Mutations of a minibinder against a Streptomyces acyl carrier protein

The target was an acyl carrier protein from an unclassified Streptomyces.

Target sequence: MDTIDPTDSLAVVAAAIAGEVEIATAELDLDCPIRSIPGLESVKLLRAIAEIERVRSVAIPDDFLFEAETARELAGLIEGLPKESS

Starting binder sequence: EEEEEEERREAARRRRRMLELAEFLFPDLIRLAEEAESPEEAKEAAFELMIRKLRKEGDADFIDEGIRERIRRVVRIIVDLIFEERRARAQ

Here is the predicted structure of the unmutated complex.
């Protein structure tokens, strides 16, 4: 089964969030406020963030949760992060 | 200067957005912080609330030290923001 390109921050963010709210990734509106996404809530957001960190090998600063209004903005912030070597 | 005033307006808009996200993500957090006598009390209560929510959702395996640390940091950010807001209102 093919998966999302792990180096594509927008694709990874979109897939993680869409997966939590059980819609197809293509159906996620990347430009609406994250708080407006039906079904998204604190537990689901935390799980999505953890999945994004795993796939992208990054450590997402907590401030990104509050700086990004949309999934596209979040992906843009993540794209600028250095890879985490652990 | 005009640039400094725009920066203050930008900061105010960001602060309002953060409060709206906090209410969406942690609906009882603002109540806990307004009822608490200190930021430390509010942070403890908010942390326990979040852990309880995660356990109730059946995500016990998701709760490790990394997630706990993130919750502590997020709670700190929100509580400090709320107490800053309380201080501003008391002026």

All structures and outcomes described here were predicted by a model, and none was measured experimentally.

1. R17N/F62Y scored level with the starting design, which remained the parent sequence. In the binder's first helix, Arg17 had only grazed the target, whereas Asn17 hydrogen-bonded to the backbone of target Phe66. Loop residue Phe62 had rested on target Leu46, Arg47 and Ala50, but Tyr62 kept only Arg47. A gain and a loss may have offset each other.

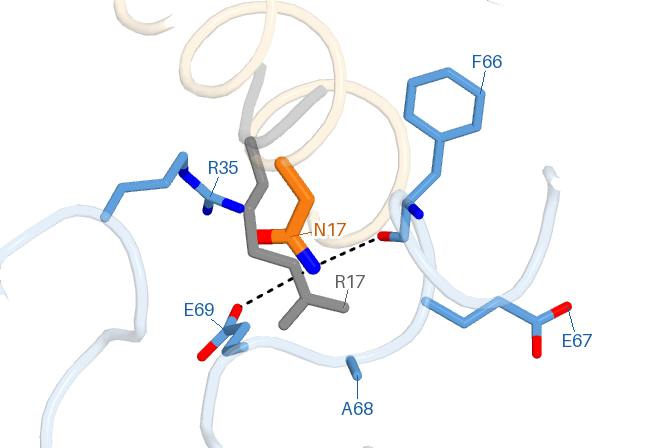
R17N near target Phe66, Glu67 and Glu69, with the old side chain in gray, the new one in orange and target residues in blue. Each close-up shows one of several predicted models, with close polar atoms joined by dashes; the discussion ignores those that don't recur across predictions.

2. E3H/L21N/F24H/D59A was a better predicted binder and became the parent sequence. In helix 1, Leu21 had packed against target Phe66; Asn21 instead hydrogen-bonded to that residue's backbone and to target Arg35. An amide can both donate and accept hydrogen bonds, which plausibly suits this spot. Binder Ala22 and Phe26 gained contacts with the Phe66 side chain, and His24 lay against Arg35 as Phe24 had. Ala59 gave up a salt bridge to target Arg47, a backbone hydrogen bond from binder Leu25 to target Ser42 was absent in this model, and position 3 made no stable contact. No mutation could be credited individually.

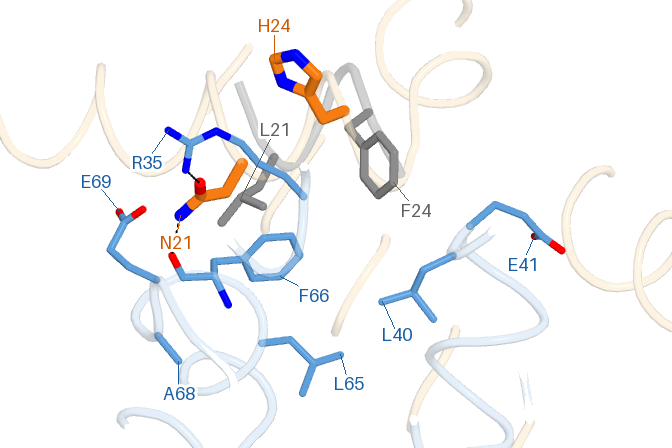
L21N and F24H with target Arg35, Leu65, Phe66 and Ala68.

3. E20P/L25M scored below the parent sequence. Binder Leu25, in helix 1, had packed against target Arg35 and Leu45 and shared a main-chain hydrogen bond with Ser42. Met25 kept the packing and reached Leu40 but lacked that bond. Position 20 stayed marginal to Arg35, although proline, which has no backbone NH, may have strained the helix.

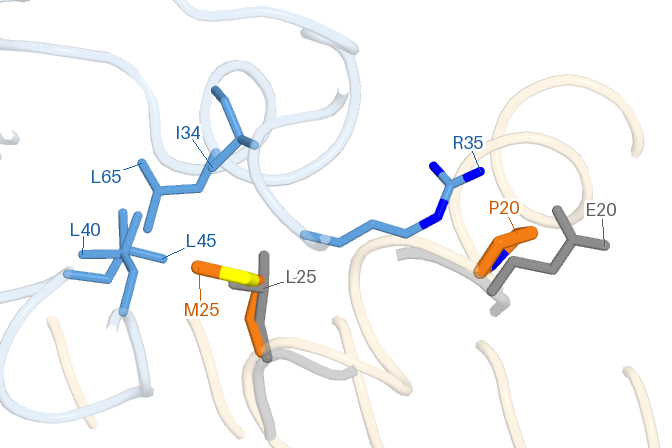
L25M and E20P with target Arg35, Leu40 and Leu45.

4. E20H/F62L was expected to hurt binding. Leu62 only brushed target Arg47, where the phenylalanine had covered Leu46, Arg47 and Ala50, and binder Arg70 lost its hydrogen bond to the backbone of target Ile60. His20, like Glu20, scarcely met target Arg35. The smaller side chain at position 62 was the more visible liability, perhaps because it could not span that stretch of target helix.

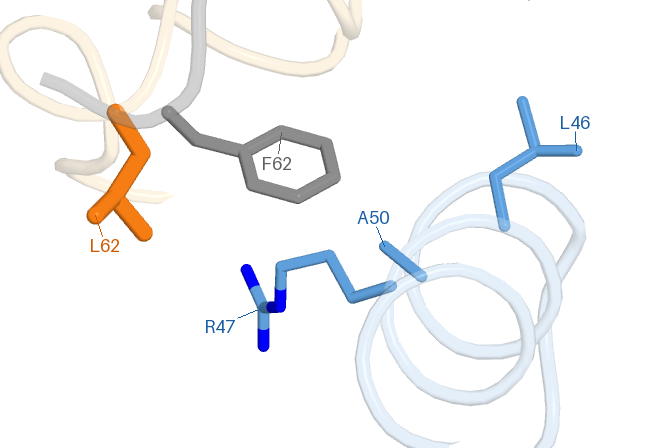
F62L beside target Leu46, Arg47 and Ala50.

5. N21Y/H24R gave a poorer predicted binder. Tyr21 lay against target Leu65 and Phe66 but made neither of the asparagine's hydrogen bonds. Arg24 still contacted target Arg35, now placing like charges together. Binder Leu25, Phe26 and Phe62 also lost their contacts with target Leu45, Phe66 and Leu46, respectively, suggesting that added bulk or repulsion had loosened the wider interface.

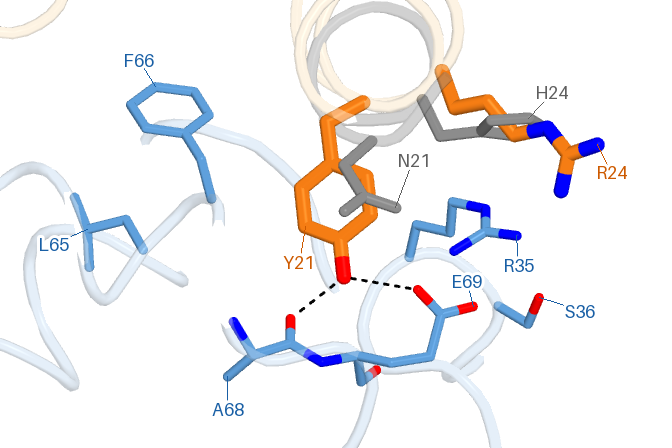
N21Y and H24R with target Arg35, Leu65 and Phe66.

6. L25K/F62Y scored far below the parent sequence. Lys25 abandoned the leucine's contacts with target Arg35, Ser42 and Leu45 and bonded to the backbone of Leu65 and Ala68. Tyr62 had no persistent contact, and the bond between binder Asn21 and target Arg35 disappeared. Since F62Y had been tolerated in mutant 1, the likelier cause was a charge introduced at a site of nonpolar packing.

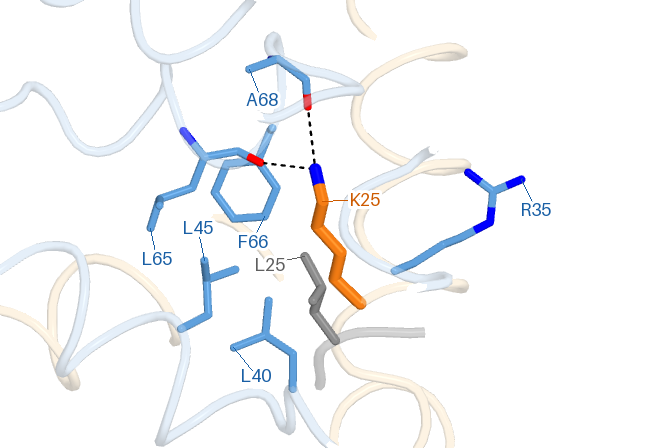
L25K with target Arg35, Leu45, Leu65 and Ala68.

7. L54F/F62W left predicted binding about unchanged and was not retained. In helix 3, Phe54 kept the leucine's contact with target Val43 and added Leu46, while Trp62 held Arg47 and Ala50 but released Leu46. Coverage of Leu46 thus passed from one binder residue to another, which may explain the even result. Binder Lys53 lost its hydrogen bond to target Ser42.

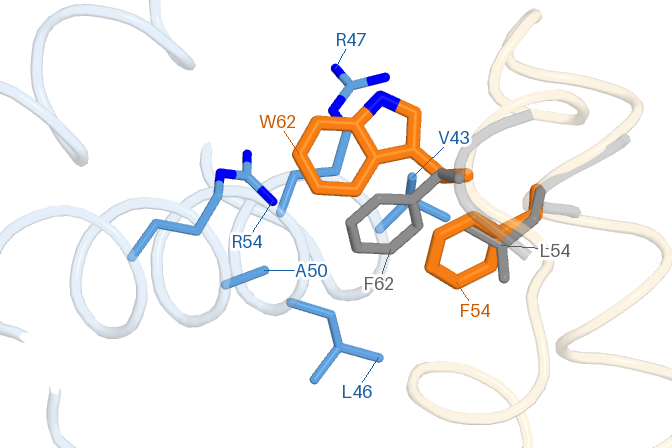
F62W and L54F with target Val43, Leu46, Arg47 and Ala50.

8. A22Q/M50L/V74S/I78M was a much poorer predicted binder and could not be placed reliably on the target. In the parent sequence, Ala22 of helix 1 and Val74 and Ile78 of helix 4 had surrounded target Phe66, while Met50 of helix 3 had touched Ser42. Reshaping the nonpolar pocket around Phe66 and making it more polar was a plausible cause, although the mutations were not separated.

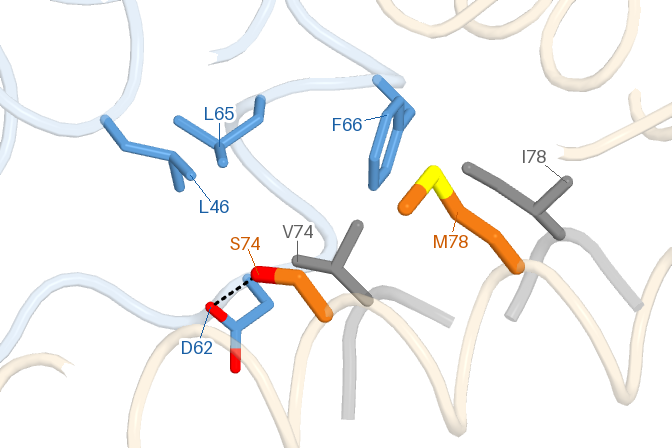
V74S and I78M with target Asp62, Leu65 and Phe66.

9. E20D/L25V was expected to hurt. Val25 touched target Ser42 and Leu45 but lacked the leucine's contact with Arg35 and its main-chain bond to Ser42. The shorter Asp20 lost even the glutamate's glancing contact with Arg35. Both new residues also favor helices less than those they replaced, so reduced reach and a less stable helix 1 were both possible explanations.

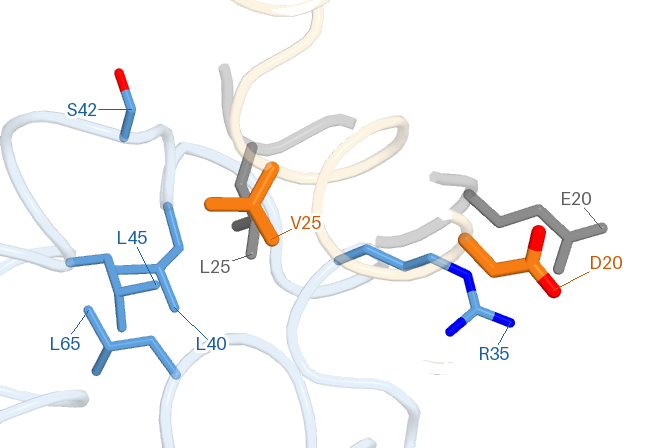
L25V and E20D with target Arg35, Ser42 and Leu45.

10. I30V/E57R/F62W/I77V scored below the parent sequence. Arg57, in helix 3, kept the contact with target Val43 and added a salt bridge to Glu41. However, Trp62 no longer reached target Ala50, and Val77 in helix 4 retained target Phe66 but lost Asp62. Position 30 in helix 2 stayed clear of the target. The new salt bridge apparently did not make up for the other changes.

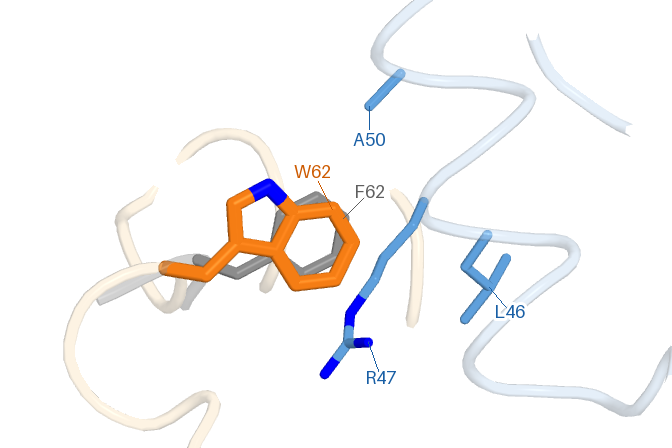
F62W beside target Leu46, Arg47 and Ala50.

11. N21D/L25H/K53F/R70H was expected to hurt binding severely, and its position on the target was uncertain. Binder Arg70, in helix 4, had formed salt bridges with target Glu53 and Asp62, bonded to the Ile60 backbone and lain against Leu46. Histidine, shorter and mostly neutral, was unlikely to do the same. The mutant also replaced Asn21, Leu25 and Lys53, all hydrogen-bonding partners of the target, so the loss could not be assigned to one site.

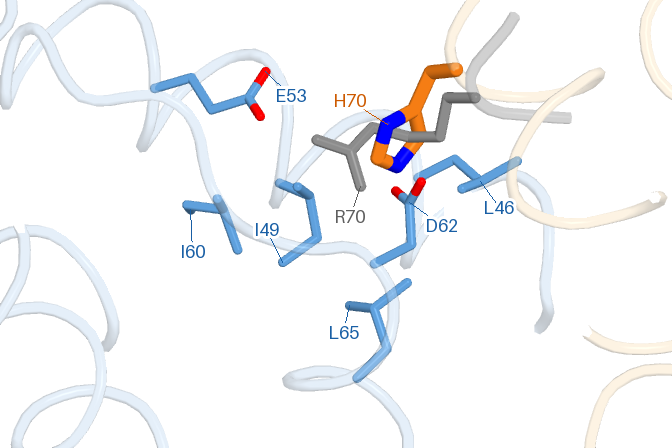
R70H with target Leu46, Glu53, Ile60 and Asp62.

12. E2R/E57S scored above the parent sequence and replaced it. Position 2 made no lasting contact, and Ser57 only skimmed target Val43, against which Glu57 had packed, so direct contacts did not explain the gain. Removing negative charge may have suited this acidic target, since Glu57 had been close to target Glu41 in the starting design. However, mutant 10 had also removed that glutamate without an overall benefit.

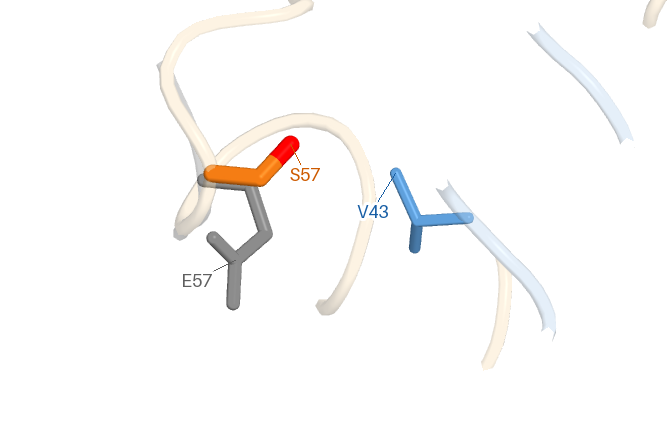
E57S next to target Val43.

13. M18L/L25R/L54V/I71L fell far below the parent sequence in predicted binding. Arg25 touched target Ile34 and Leu45 but, like Lys25 earlier, bonded to the backbone of Leu65 and Ala68. Again binder Asn21 lost target Arg35 and binder Val74 lost target Phe66. Leu18 added a contact with target Glu67, while Val54 and Leu71 largely preserved the earlier contacts. The repeated pattern suggested that a positive charge at position 25 displaced neighboring interactions.

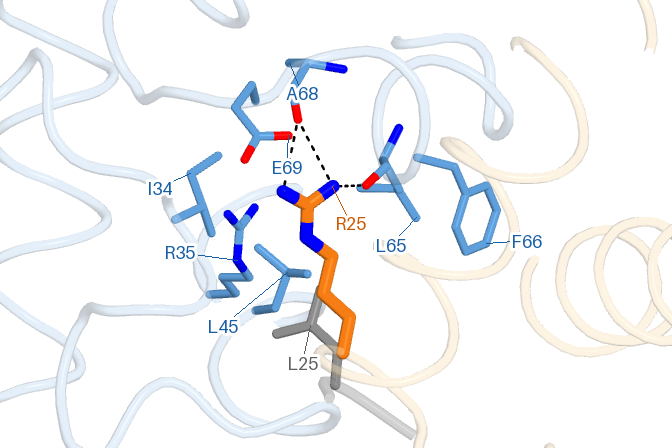
L25R with target Ile34, Arg35, Leu45, Leu65 and Ala68.

14. M50E/F62N/I67Y/R70F produced a far poorer predicted binder, with no dependable model of the complex. Phe70 could not supply the arginine's salt bridges to target Glu53 and Asp62, and Asn62 lacked the ring that had covered Leu46, Arg47 and Ala50. Glu50 put a charge where methionine had met target Ser42, and Tyr67 added bulk where isoleucine had grazed Ala50. Any of these could have contributed.

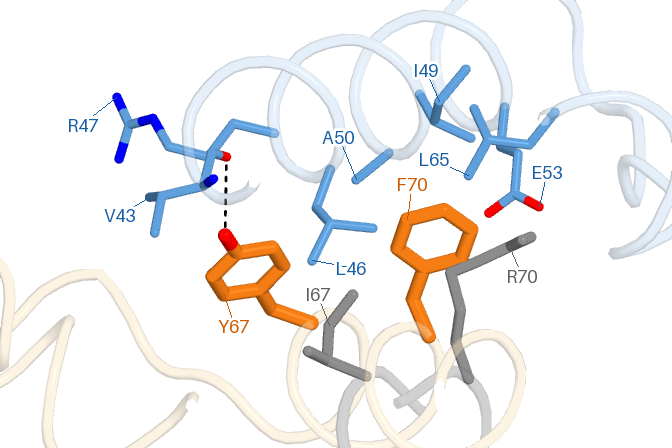
R70F and I67Y with target Leu46, Ala50 and Glu53.

15. N21E/F26Y was expected to hurt. Glu21 touched target Phe66 but lost the hydrogen bonds to its backbone and to Arg35, despite carrying the opposite charge to that arginine. A carboxylate cannot donate to a backbone carbonyl as an amide can. In the loop after helix 1, Tyr26 kept target Ser42 but lost Phe66, as did binder Ala22, so the added hydroxyl may also have disturbed the pocket.

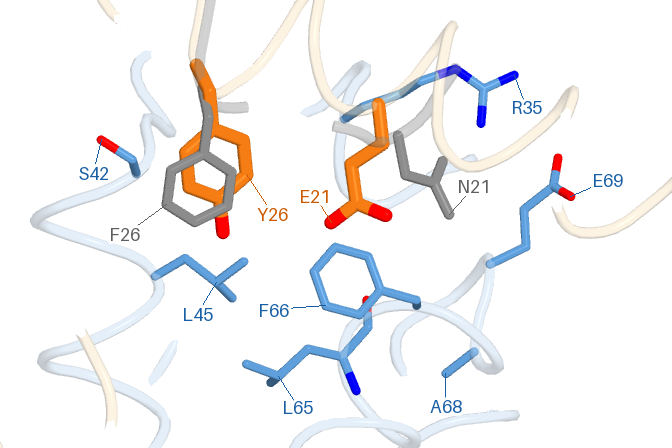
N21E and F26Y with target Arg35, Ser42 and Phe66.

16. I30V/K56E was a better predicted binder and was carried forward. Neither position, in helices 2 and 3, held a stable target contact before or after mutation. Elsewhere, binder Arg14 gained salt bridges to target Asp63 and Glu67, and binder Phe26 reached target Leu45. Any benefit was presumably indirect. I30V had also appeared in the poorer mutant 10, and its own contribution remained unknown.

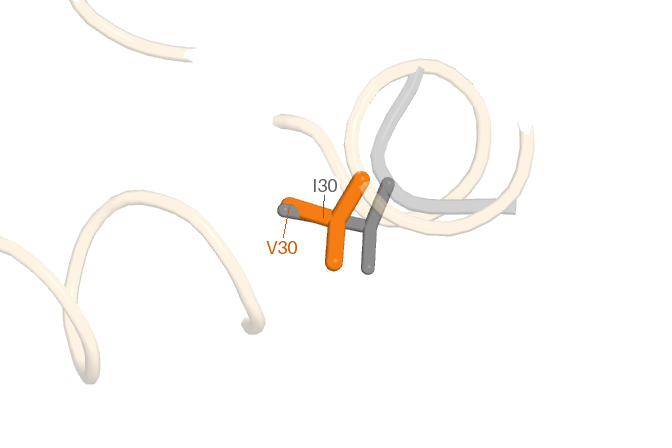
I30V, with no target residue near enough to be drawn.

17. A22E/I77L scored about the same as the parent sequence, which was kept. Glu22 contacted target Phe66 as alanine had, and Leu77 added target Asp63 to the isoleucine's contacts with Asp62 and Phe66. Binder Arg14 lost its salt bridge to Asp63, and Arg70 lost contact with target Leu46. The tolerance of Glu22 suggested that size or polarity at that position alone did not account for mutant 8.

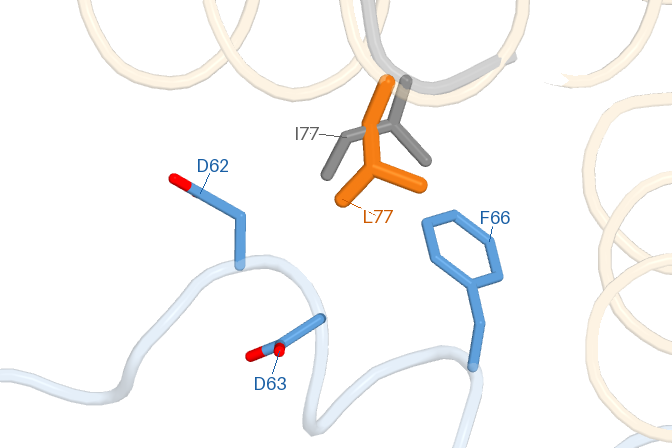
I77L with target Asp62, Asp63 and Phe66.

18. K43R/L49H was expected to help and became the parent sequence. Both positions lay in binder helix 3, and neither engaged the target consistently with the old or new side chain. The contacts offered no explanation for the improvement.

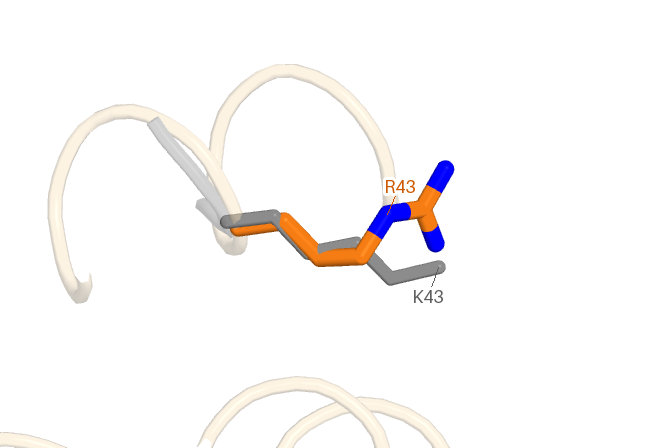
K43R, with no target residue within drawing range.

Mutant 18 was the best design overall, scoring far above the start with a confidently predicted interface. It carried E2R/E3H/L21N/F24H/I30V/K43R/L49H/K56E/E57S/D59A.

Final binder sequence: ERHEEEERREAARRRRRMLENAEHLFPDLVRLAEEAESPEEAREAAFEHMIRKLRESGAADFIDEGIRERIRRVVRIIVDLIFEERRARAQ

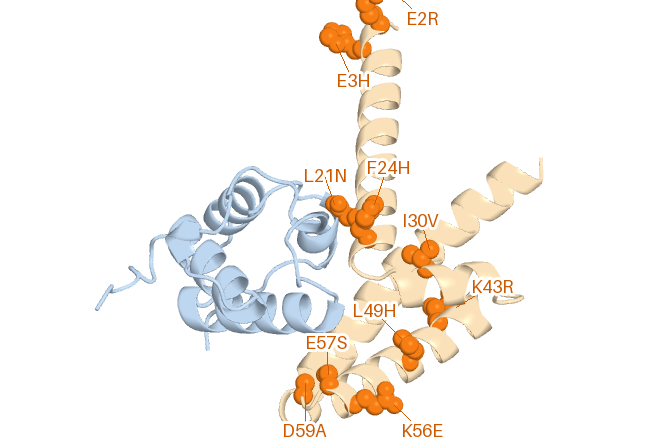
The final complex, with the target in pale blue, the binder in pale orange and side chains that differ from the start as orange spheres.

The predictions favored a largely nonpolar pocket around target Phe66, formed by binder Met18, Ala22, Phe26, Val74, Ile77 and Ile78, with some latitude at positions 22 and 77. Beside it, they favored leucine at position 25 against target Arg35 and Leu45, asparagine at 21 bonding to Arg35 and the Phe66 and Ala68 backbone, and histidine at 24 alongside Arg35. Target Ser42 and Val43 were met by binder Met50, Lys53 and Leu54. Target Leu46, Arg47 and Ala50 suited an aromatic residue at position 62, with phenylalanine covering them most fully.

Complementary charges completed the modelled interface. Binder Arg70 paired with target Glu53 and Asp62, Arg73 with Asp62, Arg14 with Glu67, Arg17 with Glu69 and Glu73, and Glu20 with Arg35.

The predictions disfavored mutants that replaced Leu25, especially with a basic residue, and those that replaced Glu20, Asn21 or Arg70, removed the ring at position 62, put arginine at 24 next to target Arg35, or remodelled much of the Phe66 pocket at once. Because every mutant combined mutations, these preferences were inferred from recurring patterns or lost contacts. The later gains came from changing residues at or beyond the edge of the interface while leaving its central side chains in place.